Reading an antibody interface on a KTSC domain

The surface this antibody Fv covers is rich in lysine and arginine: a short loop flanked by helical segments, on a KTSC domain-containing protein from an unclassified Mucilaginibacter. All structures and outcomes here come from computer prediction, and real binding may differ.

Target: MPSTVIAHIGYDAETKKLTIVYVSGHTYVYHSVPETVYKDLKASRVKGRYLRFFVKDKYLFEKIASPVPIDTSPAT

Starting Fv: VH: EVQLVQSGAEVKKPGESLKISCQAFGYTFTDYYMEWIRQMPGQGLEWIGLIDPDDSAANYNENFKGQATLSADKSSSTAYLQWSSLKASDTAMYFCARVAEEHDPQDGLDYWGQGTMVTVSS VL: DVVMTQTPLSLPVTPGEPASISCTSGQSLLNDDGDTLLHWYLQKPGQSPKLLIYKVSNRASGVPDRFSGSGSGTDFTLKISRVEAEDVGVYFCSQTVTDSMTFGQGTKLEIK

This is the structural model for those sequences.
Amino acid sequence: MPSTVIAHIGYDAETKKLTIVYVSGHTYVYHSVPETVYKDLKASRVKGRYLRFFVKDKYLFEKIASPVPIDTSPAT
Amino acid sequence: EVQLVQSGAEVKKPGESLKISCQAFGYTFTDYYMEWIRQMPGQGLEWIGLIDPDDSAANYNENFKGQATLSADKSSSTAYLQWSSLKASDTAMYFCARVAEEHDPQDGLDYWGQGTMVTVSS
Amino acid sequence: DVVMTQTPLSLPVTPGEPASISCTSGQSLLNDDGDTLLHWYLQKPGQSPKLLIYKVSNRASGVPDRFSGSGSGTDFTLKISRVEAEDVGVYFCSQTVTDSMTFGQGTKLEIK
Repeated sequence: MPSTVIAHIGYDAETKKLTIVYVSGHTYVYHSVPETVYKDLKASRVKGRYLRFFVKDKYLFEKIASPVPIDTSPAT
Repeated sequence: EVQLVQSGAEVKKPGESLKISCQAFGYTFTDYYMEWIRQMPGQGLEWIGLIDPDDSAANYNENFKGQATLSADKSSSTAYLQWSSLKASDTAMYFCARVAEEHDPQDGLDYWGQGTMVTVSS
Repeated sequence: DVVMTQTPLSLPVTPGEPASISCTSGQSLLNDDGDTLLHWYLQKPGQSPKLLIYKVSNRASGVPDRFSGSGSGTDFTLKISRVEAEDVGVYFCSQTVTDSMTFGQGTKLEIK
């Protein structure tokens, strides 16, 4: 069962793509995500729950087979 | 040494606005969430909100939405709390505090500013 | 909001004696990562609060080992094995398991 612990959150305001990297190594890219949703997720203490309730079933997404280092620092 | 230095005490009348500063020293300002907490005289602690200084993403206590606004200036390593339309019941000591772990807003608050006393009276 | 309840609210202690403060929460403070997000702060007279214990039982930097924290789920305890005069102040528990951080009412420890 993949971990629901988020390791990194990335966002590209021009393409409106939200990238979620889980501690398990799974990476998801959500499409057409408003910047306000990204900021609300970023400011949440309960990011996994926020993602489940406000992102996961609302935006089309693609799953990436392995994490790719993005030019944003991982959440160490 | 990590230090948070807040602006000085203020005396205000009801209906006036407030802007308190919190300048960070001794660490990378954008790597840590900043929280704001107030303490009414002789009472406990009440959370106002938090901000990620890296992108100014902020979250607020529902009781203060529409009144409190958090912001951050990366160039001066300074966080701000703005409060619109003060009431006498907003008389309190206002604190900024840093979250201990980089990018982890669920950790404890390891460094606190000295506090800014705000007195609101007619 | 998660209600945090401290007992006692006032704690007079003879120097050299142990002290114990209870904090209970309205819901579990365990997060999805397996951390229990209960923290303790001490506010000495005229000072800002200072982190004492984080995540139930971890002492913050510079905190003497006479302070210890324990508990799980919804019931937590801060213990001072031998109270010293410098321990006077108000102790607060707090939780960060939800978006709204909340604090207990405070326990005023004083020398009798």

Numbering runs sequentially along each chain. Antibody residues carry VH or VL, and all others are the target's. The loop contributes Ser44, Arg45 and Val46, the helices include Tyr38, Lys39, Lys42, Ala43, Lys47 and Arg52, and Val5 lies in a separate loop. Each step tests a mutation against the incumbent, the best design so far.

Q: What does VL Asp99Ser, in CDR-L3, do?

A: The predicted effect is negative. The aspartate hydrogen-bonds to Ser44 and the backbone of Arg45, while its own backbone bonds to Arg45. Serine keeps only the last of these, and VH Asn59 loses its bond to Ala43. A shorter, neutral side chain probably cannot replace the carboxylate.

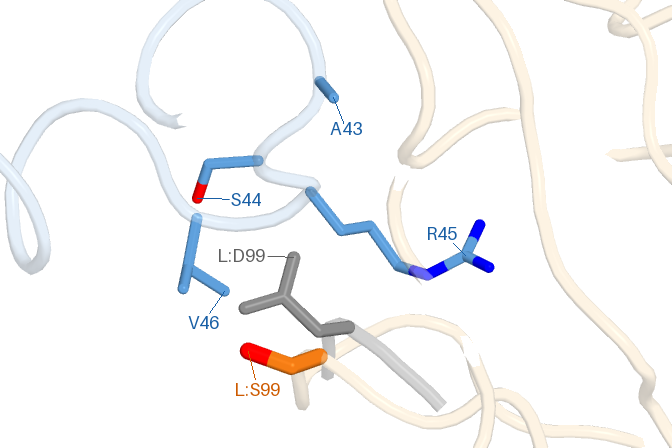
VL Asp99Ser beside Ser44 and Arg45, with the old side chain gray, the new one orange and target residues blue. The close-ups each come from a single predicted structure, whose polar contacts are dashed; a bond that most other predictions lack is treated as absent in the text.

Q: And VL Asp99Leu, at the same position?

A: Here the predicted effect is strongly negative, and the model cannot place the antibody reliably. Leucine is close to aspartate in shape but has no side-chain hydrogen bonding, which suggests that polarity matters here.

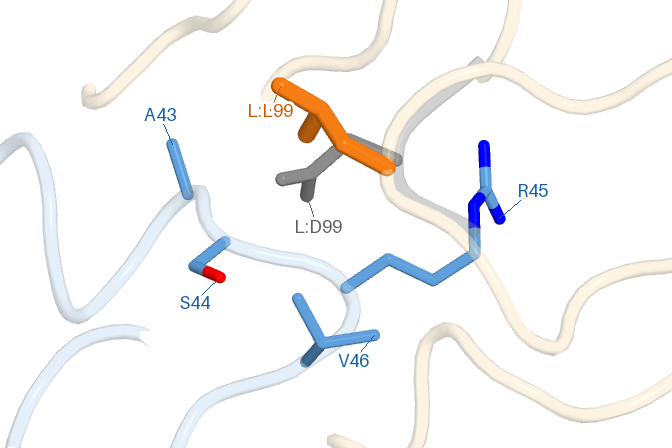
VL Asp99Leu with target residues Ala43 to Val46.

Q: What comes of VH Ala58Ile, in CDR-H2?

A: The predicted effect is neutral, so the incumbent stays. Either side chain only grazes Ala43. Elsewhere, VH Ala57 gains contact with Ala43 and VL Asp32 loses its salt bridge to Arg52.

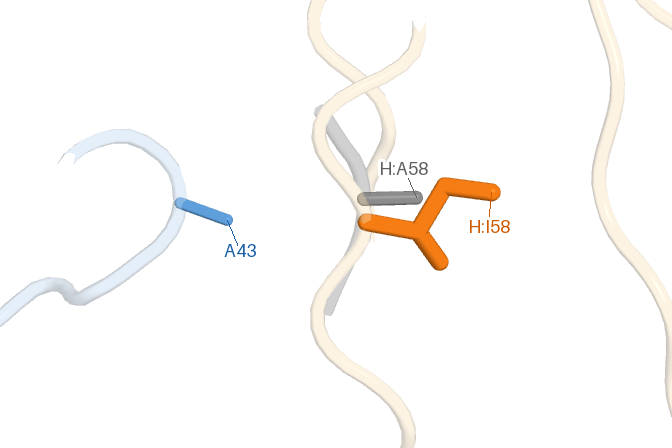
VH Ala58Ile near Ala43.

Q: How does VH Glu35Val, in CDR-H1, fare?

A: Its predicted effect is strongly negative. The glutamate forms a salt bridge with Arg45, whereas the valine variant has no dependable binding arrangement. Short and uncharged, valine presumably leaves the arginine without its counter-charge.

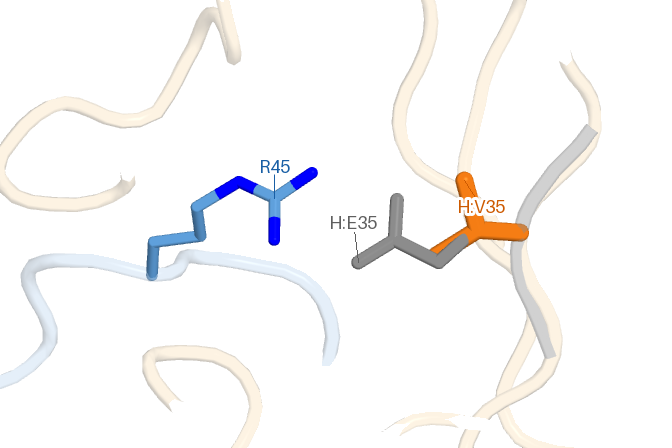
VH Glu35Val laid onto the incumbent's pose, with Arg45.

Q: What about an aromatic ring in CDR-L3, with VL Asp99Tyr?

A: The predicted effect is negative, though less so than with leucine. The docking is too uncertain to tell whether the hydroxyl recovers any bonds to Ser44 or Arg45. Together, the replacements suggest that this site prefers a compact, acidic side chain.

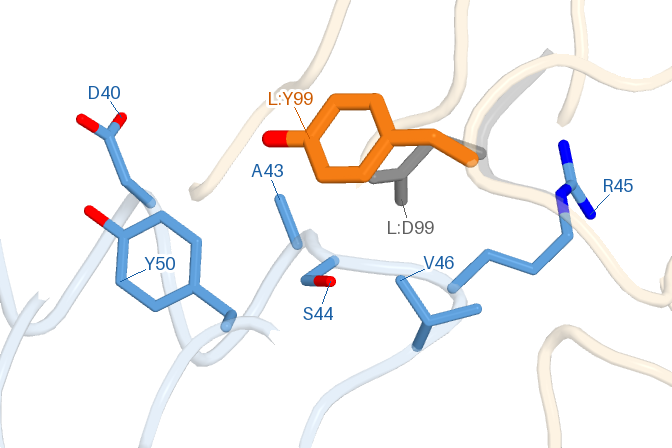
VL Asp99Tyr among Asp40, Ala43 to Val46, and Tyr50.

Q: What follows from VH Asp55Ala, in CDR-H2?

A: The predicted effect is positive, and this design becomes the incumbent. Aspartate has a hydrogen bond to Tyr38, a backbone bond to Lys39 and a salt bridge to Lys42. Alanine simply rests against Tyr38 and Lys42, and VH Ala57 loses touch with Lys42. Since VH Asp52 already pairs with that lysine, another carboxylate may cost more in shed water than it repays, while a methyl group suits the ring and the lysine's hydrocarbon stem.

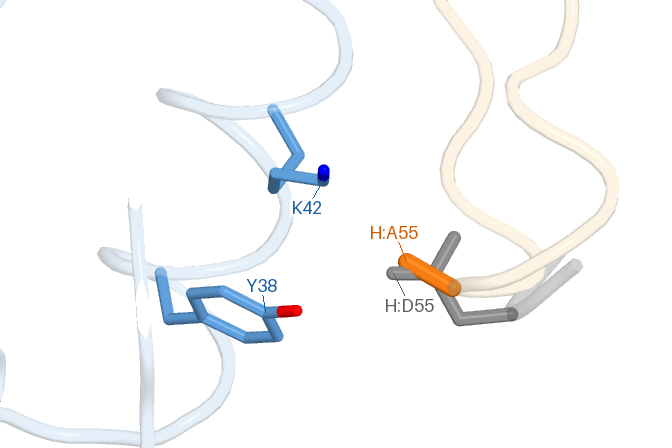
VH Asp55Ala beside Tyr38 and Lys42.

Q: What happens with VH Tyr33Trp, in CDR-H1?

A: A large negative effect is predicted. Tyrosine hydrogen-bonds to Lys47 and the backbone of Lys42, but tryptophan merely brushes these residues and Ala43. VH Ala55 also parts from Tyr38, and VL Asp33 from Val5. The missing hydroxyl and the bulkier ring could each contribute.

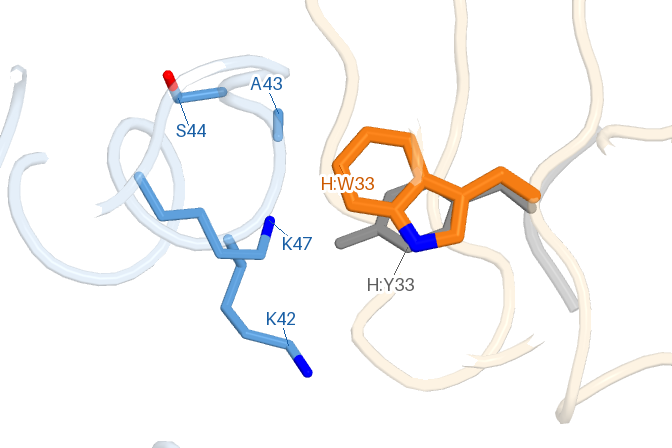
VH Tyr33Trp with Lys42, Ala43, Ser44 and Lys47.

Q: Where does VH Asn59Leu, in CDR-H2, lead?

A: To a strongly negative predicted effect. Asparagine lies against Ala43 and hydrogen-bonds to its backbone, while with leucine no trustworthy complex emerges. The side chains are similar in size, so the amide is probably what counts.

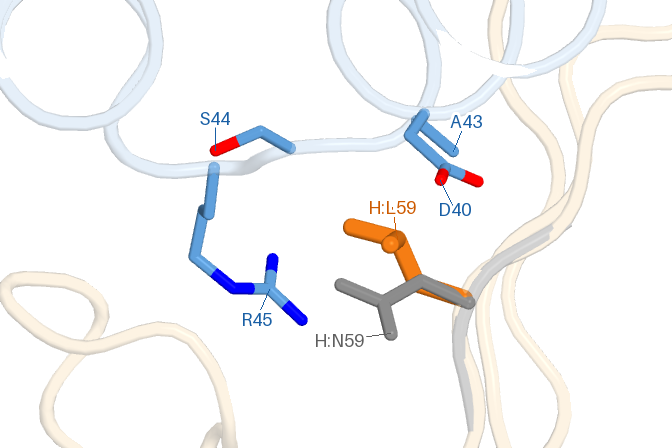
VH Asn59Leu laid onto the incumbent's pose, with Asp40 and Ala43 to Arg45.

Q: How does the design respond to VL Thr96Lys, in CDR-L3?

A: The predicted effect is sharply negative. Threonine sits against Arg45, and with lysine the antibody's position becomes uncertain. A long, positively charged side chain may both crowd and repel the arginine.

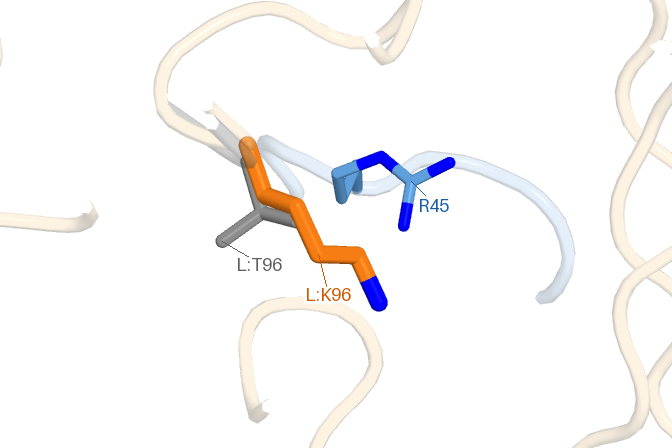
VL Thr96Lys laid onto the incumbent's pose, with Arg45.

Q: What does VH Ala100Lys, in CDR-H3, do?

A: Its predicted effect is positive, and it joins VH Asp55Ala in the incumbent. Neither alanine nor lysine makes lasting contact with the target, and the only addition is VH Ala57 meeting Ala43. The contacts do not explain the gain, although the lysine might influence the shape of its own acidic loop.

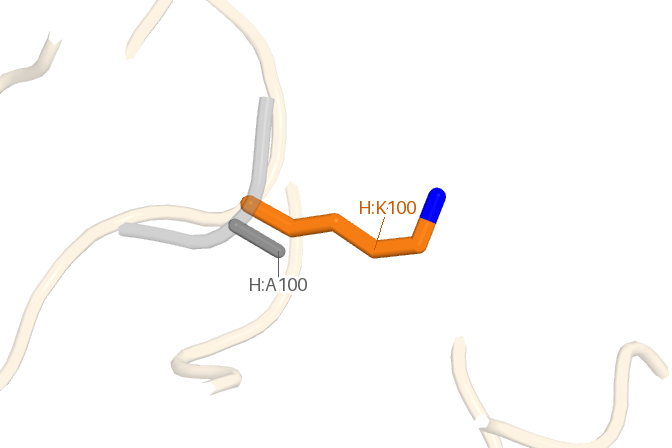
VH Ala100Lys, with no target residue near enough to draw.

Q: And VL Thr96Leu, back in CDR-L3?

A: The predicted effect is negative, though milder than with lysine. Leucine keeps threonine's contact with Arg45, while VH Ala57 slips off Ala43. Both replacements are larger than threonine, so space may be tight here, with positive charge an added burden.

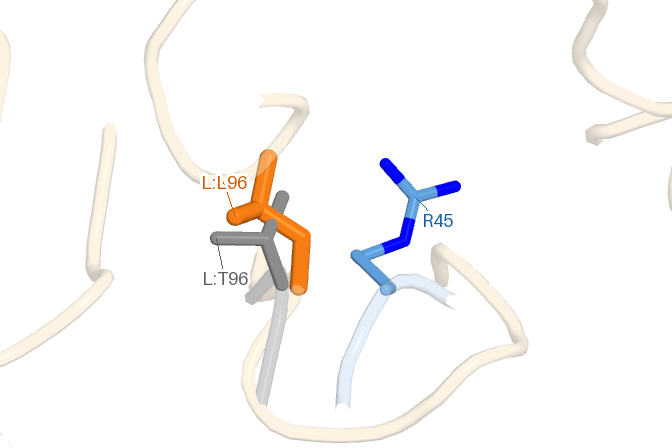
VL Thr96Leu beside Arg45.

Q: What is the result of VH Pro105Arg, in CDR-H3?

A: The predicted effect is heavily negative. Proline lies against Arg45 and offers it a backbone hydrogen bond, but the variant yields no reliable placement. Arginine may loosen a loop that proline holds in shape, and it brings positive charge toward Arg45 and Lys47.

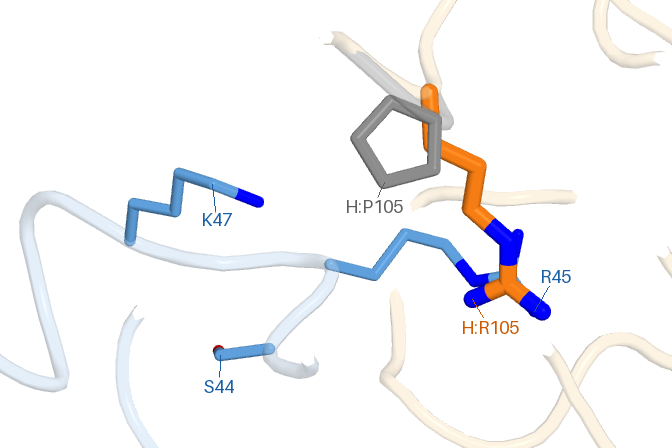
VH Pro105Arg laid onto the incumbent's pose, with Ser44, Arg45 and Lys47.

Q: Next door, what about VH Gln106Lys?

A: The predicted effect is about nil, and the mutation is not kept. Glutamine leans on Arg45 and hydrogen-bonds to its backbone, whereas lysine hardly reaches it. The VH Ala57 contact with Ala43 also goes. Apparently the glutamine's contacts are dispensable.

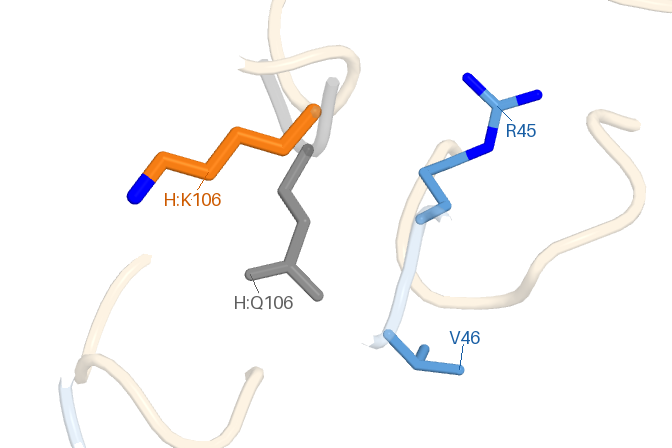
VH Gln106Lys near Arg45 and Val46.

Q: What does VH Ser56Pro, in CDR-H2, bring?

A: A neutral predicted effect, leaving the incumbent in place. Serine only skims Lys39, while proline makes a backbone hydrogen bond to it. That gain may be offset by VL Asp99 losing its bond to Ser44 and VH Ala57 leaving Ala43.

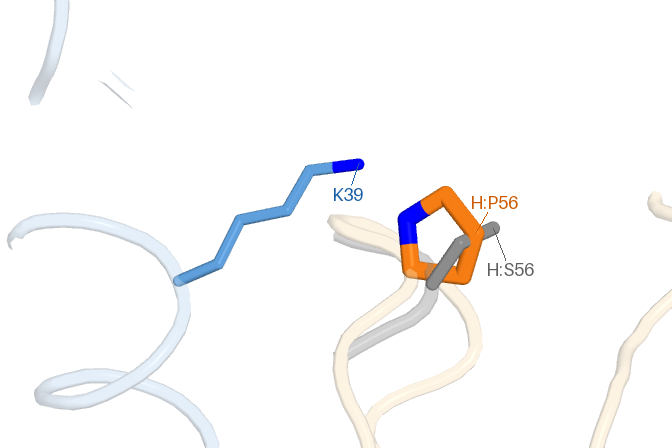
VH Ser56Pro beside Lys39.

Q: How does VL Val97Ile, in CDR-L3, fare?

A: The predicted effect is negligible, and valine stays. Both residues have only glancing contact with Val46, so the extra carbon seems to find nothing to fill. VH Ala57 again loses Ala43, a contact that comes and goes without consistently tracking the outcome.

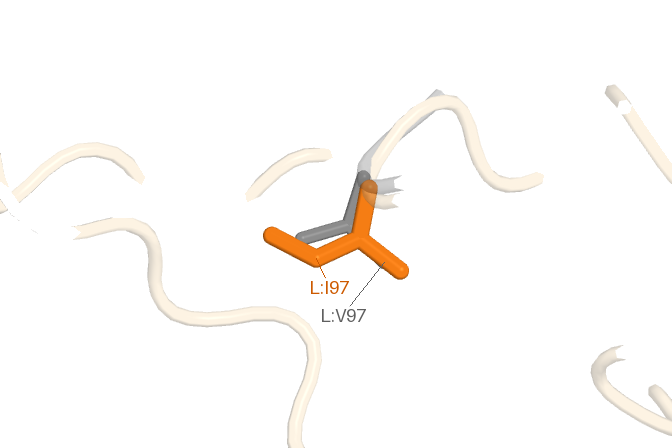
VL Val97Ile, with no target residue close enough to show.

The best design overall carries VH Asp55Ala and VH Ala100Lys. It is predicted to be far better than the start, with moderate confidence in the modelled interface.

Final Fv: VH: EVQLVQSGAEVKKPGESLKISCQAFGYTFTDYYMEWIRQMPGQGLEWIGLIDPDASAANYNENFKGQATLSADKSSSTAYLQWSSLKASDTAMYFCARVKEEHDPQDGLDYWGQGTMVTVSS VL: DVVMTQTPLSLPVTPGEPASISCTSGQSLLNDDGDTLLHWYLQKPGQSPKLLIYKVSNRASGVPDRFSGSGSGTDFTLKISRVEAEDVGVYFCSQTVTDSMTFGQGTKLEIK

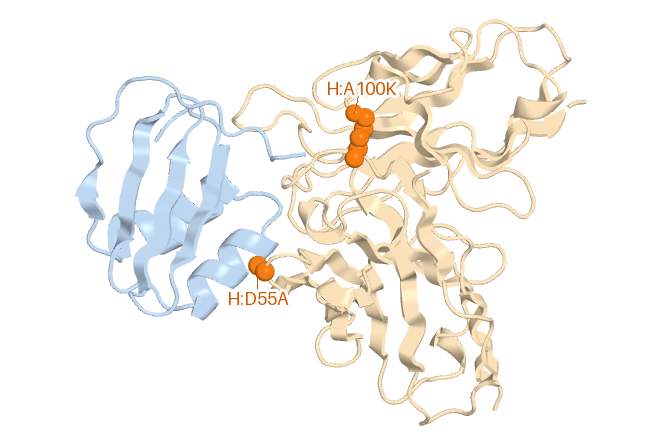
The final complex, with the target pale blue, the antibody pale orange and the changed side chains as orange spheres.

What, then, does this target want? The predictions favor an interface centered on Arg45, with glutamate at VH 35 for its charge, proline at VH 105 and a small threonine at VL 96 alongside it, and aspartate at VL 99 bonding to its loop. Along the neighboring helices they favor well-placed polar groups: tyrosine at VH 33 for Lys42 and Lys47, and asparagine at VH 59 for the backbone of Ala43. VH 55 does better with a small nonpolar residue against Tyr38 and Lys42, and VH 100 with lysine, for unclear reasons. VH 56, 58 and 106 and VL 97 tolerate the mutations tried.

The predictions argue against hydrophobic replacements at VH 33, VH 35, VH 59 and VL 99, and against bulk or positive charge at VL 96 and VH 105. Even on so basic a surface, an acidic residue is favored only at particular positions.